User: How does a small helical protein grip a surface where acidic side chains surround a few nonpolar and aromatic ones? The target is a DUF2442 domain-containing protein from Cyanophyceae, possibly just one domain of it.

Target sequence: MTTLTLETEPLALQVSVTDKNLIVDLVDGRSLIVPLSWYPRLLQASQKERQNWQLLGDGYAIEWVDLDEHIGIEGLLAGRKSGESNNSFERWLATRGTSSQNEQAKNSNVADS

Starting minibinder, 91 residues: DRAFYRDATRLHLRYFRDYVPLTYPQQQGVHRLFRSIMKNPRLRESFKRAFLRVFARGGGDPLDLFGEVLERFFRENPEAYREYLEILAEQ

Expert: It has to complement the charges while covering the nonpolar surface. Every structure and outcome here is a computed prediction, with no assay behind it. Each candidate is compared with the baseline, the best design so far.

User: How does predicted affinity respond to Gln28→Leu in the binder's second helix?

Expert: It falls sharply. Gln28 touches the target's Asp68 and hydrogen-bonds to its backbone. Leucine cannot make that bond, which may be why no reliable pose emerges.

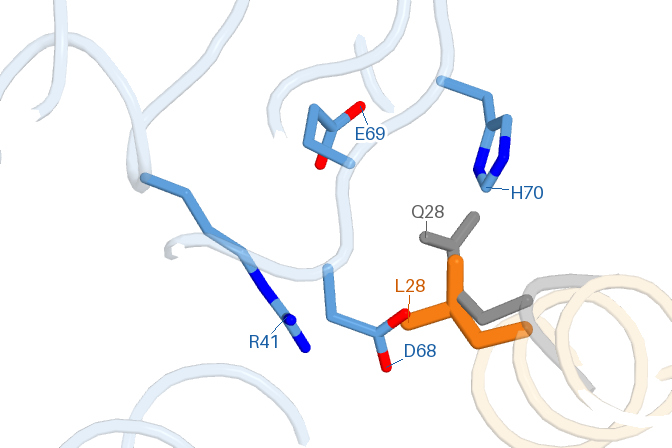
Gln28→Leu near Asp68 and His70, with the old side chain gray, the new one orange and target residues blue. The close-ups each come from a single predicted structure, whose polar contacts are dashed; only those that persist from model to model count as bonds in the text.

User: Would Arg6→Trp, in the first helix, disrupt binding?

Expert: Yes, predicted binding is badly disrupted. Arg6 lies against the target's Asp58 and Tyr60, whereas the tryptophan candidate has no credible placement. A bulky, neutral ring probably suits this acidic loop poorly.

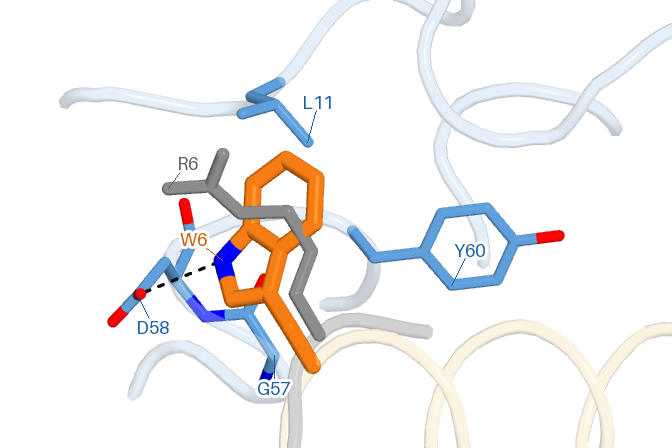
Arg6→Trp beside the target's Asp58 and Tyr60.

User: Does Thr9→His weaken the interaction?

Expert: Yes, greatly, in the prediction. Thr9, on the first helix, rests on the target's Leu56 and Gly57. Histidine leaves the pose uncertain, perhaps because its rigid, polar ring fits badly there.

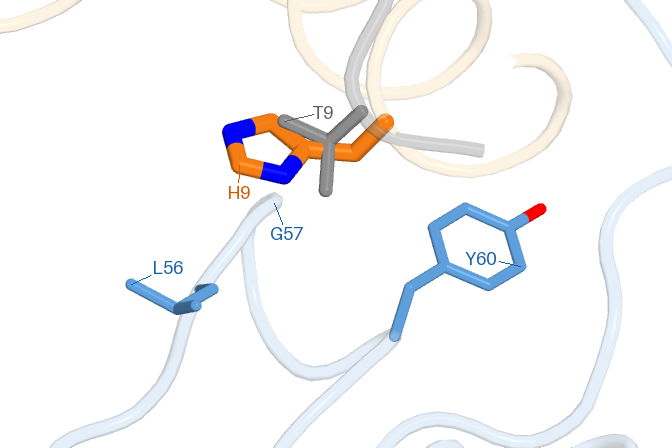
Thr9→His by the target's Leu56 and Gly57.

User: With Thr9→Leu, is the binder stronger or weaker?

Expert: Neither; it is predicted to be comparable. Leucine keeps the target's Leu56 and trades Gly57 for Tyr60, so a larger aliphatic group seems tolerated. Some polar contacts disappear elsewhere, and the baseline keeps threonine.

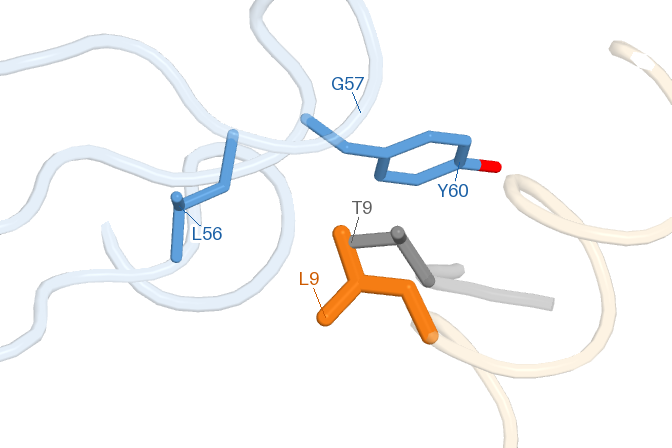
Thr9→Leu with the target's Leu56, Gly57 and Tyr60.

User: Consider Arg17→Tyr. Does it raise, lower or preserve binding?

Expert: It preserves predicted binding. Arg17, on the first helix, pairs with the target's Glu74 but sits near its like-charged Arg80. Tyrosine instead touches and hydrogen-bonds to the target's His70, apparently an even trade. Arginine stays.

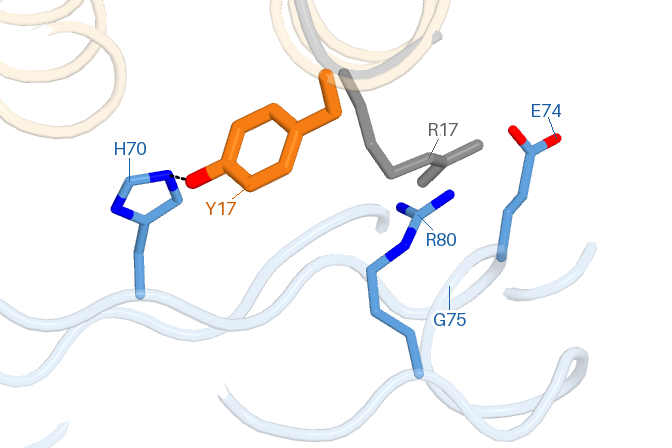
Arg17→Tyr among the target's His70, Glu74 and Arg80.

User: Describe the effect of His31→Ser.

Expert: Predicted affinity falls. From the second helix, His31 contacts the target's Leu56 and His70 and hydrogen-bonds to Glu63. Serine, probably too short, retains only His70, and the binder's Arg17 loses its salt bridge.

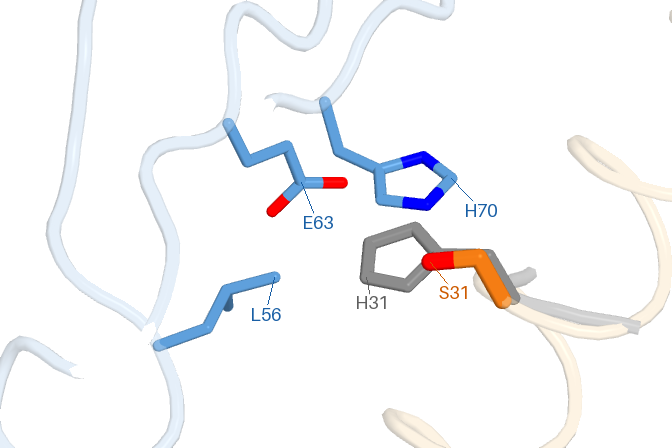
His31→Ser facing the target's Leu56, Glu63 and His70.

User: Would His31→Asn disrupt binding?

Expert: No, it enhances predicted binding and enters the baseline. Like serine, asparagine touches only the target's His70, so its own contacts do not explain the gain. The benefit may be indirect: the binder's Arg17 keeps its salt bridge, and Gln28 leaves the target's Asp68 backbone to bond with both the backbone and side chain of His70.

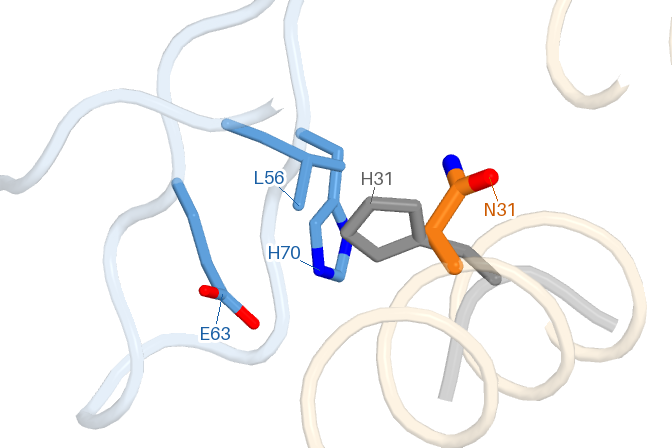
His31→Asn facing the target's Leu56, Glu63 and His70.

User: Does Gln28→Arg weaken the interaction?

Expert: Yes, the modelled interaction is far weaker. Arginine forms salt bridges with the target's Asp68 and Glu84, but gives up the His70 hydrogen bonds and approaches the positive Arg41. Those costs seem to dominate in this baseline.

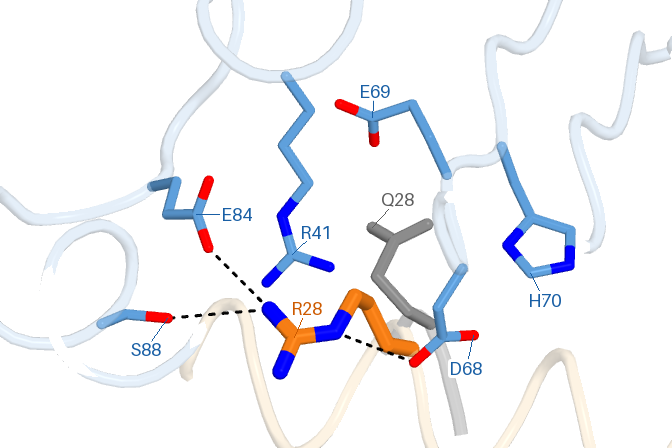
Gln28→Arg among the target's Arg41, Asp68, His70 and Glu84.

User: Would Tyr24→Arg make a stronger or weaker binder?

Expert: Much weaker, by prediction, with no dependable pose. Tyr24, on the second helix, lies against the target's Arg41, Gly83 and Glu84 and hydrogen-bonds to Glu69. Arginine removes the ring and may be repelled by Arg41.

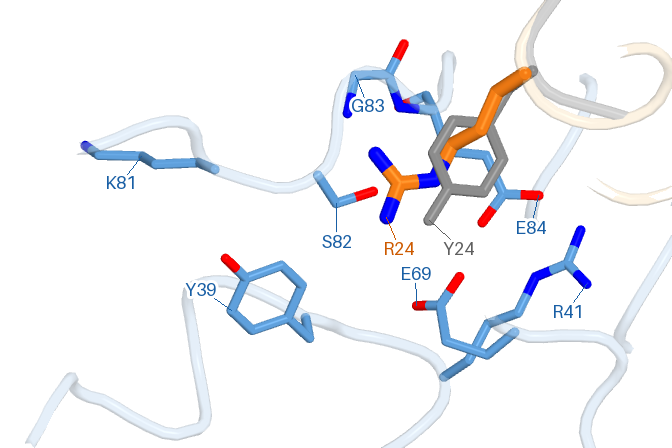
Tyr24→Arg, laid onto the baseline's pose, near the target's Arg41, Glu69 and Glu84.

User: Does Tyr24→Phe raise, lower or preserve binding?

Expert: It lowers predicted binding. The ring still meets the target's Gly83 and Glu84, but loses Arg41 and the bond to Glu69, while the binder's Gln28 loses its His70 bonds. The hydroxyl evidently helps position this helix.

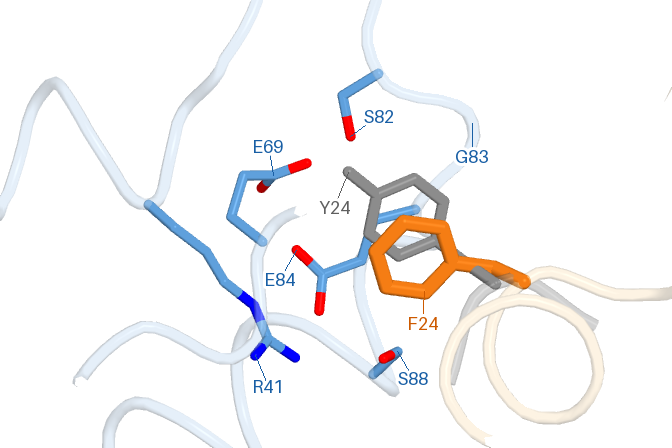
Tyr24→Phe near the target's Glu69, Gly83 and Glu84.

User: What happens to affinity with Asn31→Arg?

Expert: Predicted affinity rises, and the baseline takes Arg31. It keeps the target's His70, adds Leu56 and forms a salt bridge with Glu63, plausibly because a long chain with a charged tip serves both kinds of surface. The binder's Arg10 also gains bonds to the target's Glu9 and Gly57, although its Tyr5 lets go of Gly57.

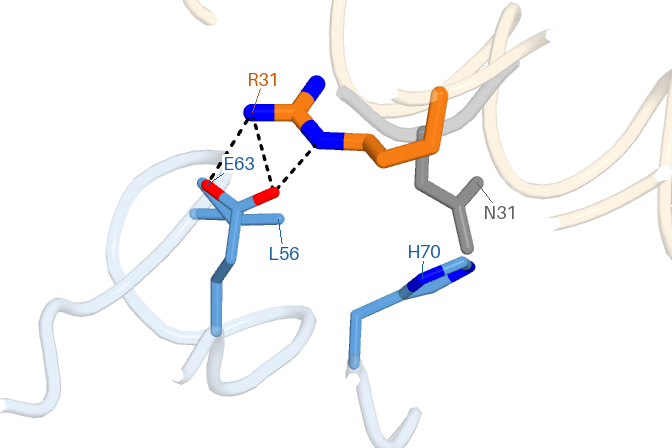
Asn31→Arg with the target's Leu56, Glu63 and His70.

User: Would Arg10→Met disrupt binding?

Expert: Yes, severely, according to the prediction. From the first helix, Arg10 pairs with the target's Glu9, hydrogen-bonds to the Gly57 backbone and leans on Tyr60. Methionine keeps only Tyr60 and the binder shifts, suggesting that length without the charged tip is insufficient.

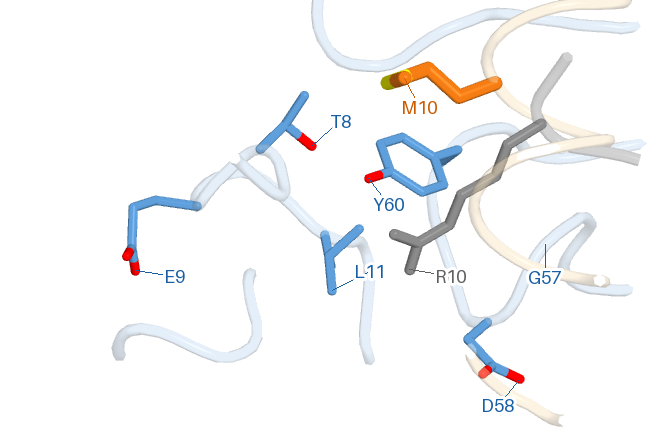
Arg10→Met near the target's Glu9, Gly57 and Tyr60.

User: Does Leu13→Tyr weaken the interaction?

Expert: Yes, it is predicted to. Leu13, on the first helix, covers the target's Leu56 and Tyr60. Tyrosine keeps Tyr60 and reaches Ala61, His70 and Gly72, but both it and the binder's Thr9 lose Leu56. Snug nonpolar packing seems to matter more than reach.

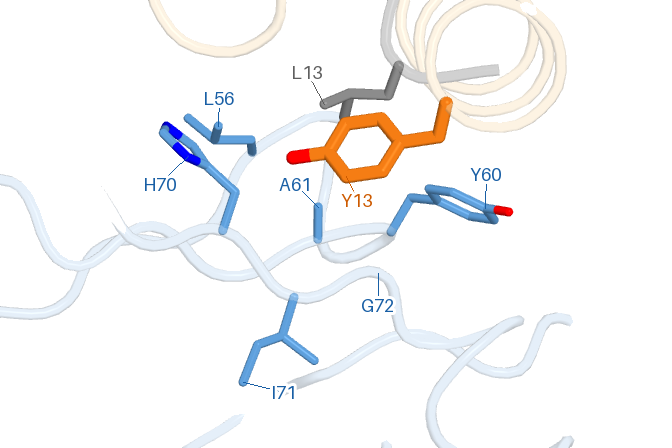
Leu13→Tyr among the target's Leu56, Tyr60, Ala61 and His70.

User: If Gln28→Arg is made in the present baseline, is the binder stronger or weaker?

Expert: Stronger in the prediction, and the change is kept. Arg28 now pairs with the target's Glu69, bonds to the His70 backbone and touches Asp68, without crowding Arg41. The earlier Arg28 candidate differs only in having Asn31, so Arg31 apparently lets it settle differently.

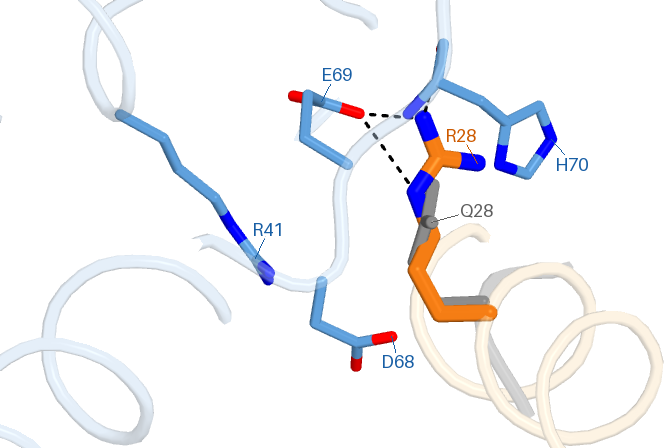
Gln28→Arg among the target's Arg41, Asp68, Glu69 and His70.

User: Consider Arg10→His. Does it raise, lower or preserve binding?

Expert: It lowers predicted binding steeply. Histidine touches the target's Tyr60 and hydrogen-bonds to Glu9, but the salt bridge and Gly57 backbone bond vanish. A shorter, mostly neutral side chain seems a poor substitute.

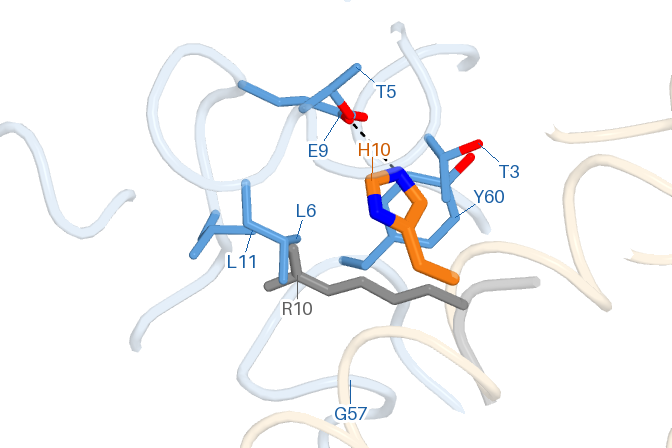
Arg10→His near the target's Glu9, Gly57 and Tyr60.

User: Describe the effect of Arg10→Leu.

Expert: Predicted affinity drops a long way, and no convincing pose appears. Leucine can bond to neither the target's Glu9 nor its Gly57 backbone, consistent with this position needing arginine's reach and charge.

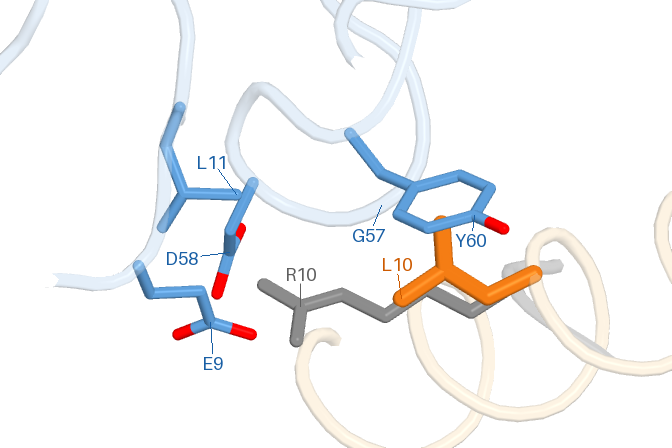
Arg10→Leu, laid onto the baseline's pose, by the target's Glu9, Gly57 and Tyr60.

User: Would Arg17→Tyr disrupt binding in this baseline?

Expert: Yes, predicted binding suffers heavily. Tyrosine again bonds to the target's His70, sacrificing the Glu74 salt bridge and now a Tyr60 hydrogen bond too. The pose moves, and the binder's Arg28 loses its His70 backbone bond. This once neutral change may conflict with the arginines now at 28 and 31.

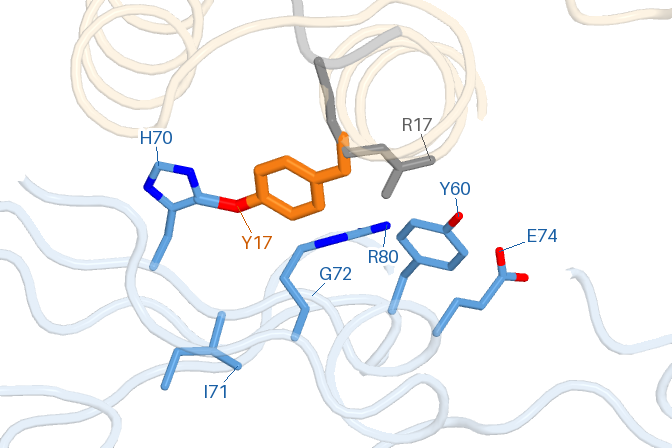
Arg17→Tyr among the target's Tyr60, His70 and Glu74.

User: Does Leu52→Glu weaken the interaction?

Expert: No, the predicted interaction is essentially unaffected. Neither residue at this third-helix position makes a lasting contact with the target. The baseline keeps leucine.

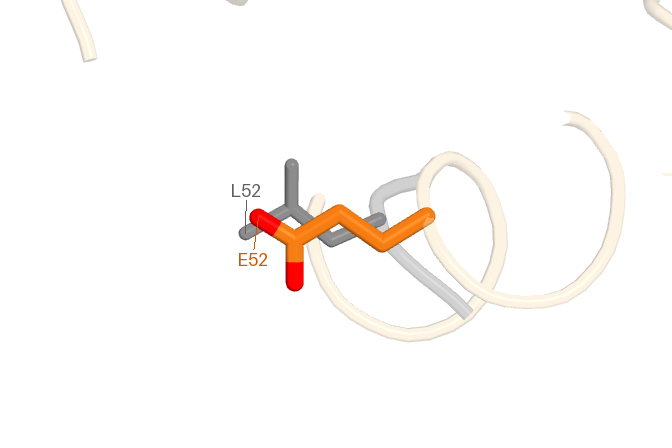
Leu52→Glu, with no target residue close enough to draw.

User: Which design is best overall, and what does this target want?

Expert: The best carries Gln28→Arg and His31→Arg, the latter by way of asparagine. It is predicted to bind far better than the start, with a confidently modelled interface.

Final sequence: DRAFYRDATRLHLRYFRDYVPLTYPQQRGVRRLFRSIMKNPRLRESFKRAFLRVFARGGGDPLDLFGEVLERFFRENPEAYREYLEILAEQ

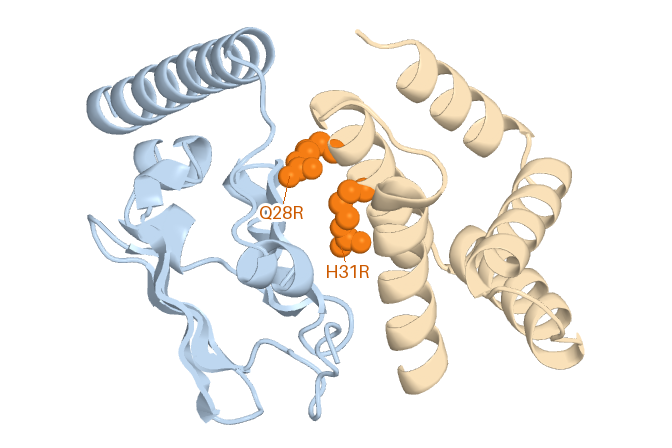
The final complex, with the target pale blue, the binder pale orange and side chains that differ from the start as orange spheres.

The predictions favor two helices presenting arginines around a small nonpolar center. On the binder, Arg10 pairs with the target's Glu9, Arg17 with Glu74, Arg31 with Glu63, and Arg28 with Glu69, though Arg28 helps only once Arg31 is present. Binder Arg6 lies along the target's Asp58 loop. Binder Arg2, Arg32 and Arg35 add salt bridges, but no candidate tests them.

Over the target's Leu56, the predictions favor leucine at binder position 13 and threonine or leucine at 9. Position 24 does best with tyrosine, whose hydroxyl reaches the target's Glu69.

They disfavor rings at binder positions 6, 9 and 13, uncharged replacements at 10, leucine at 28, serine at 31, and positive charge beside the target's Arg41. Tyrosine at 17 is also best avoided once both new arginines are in place, since a change's predicted worth depends on its neighbors.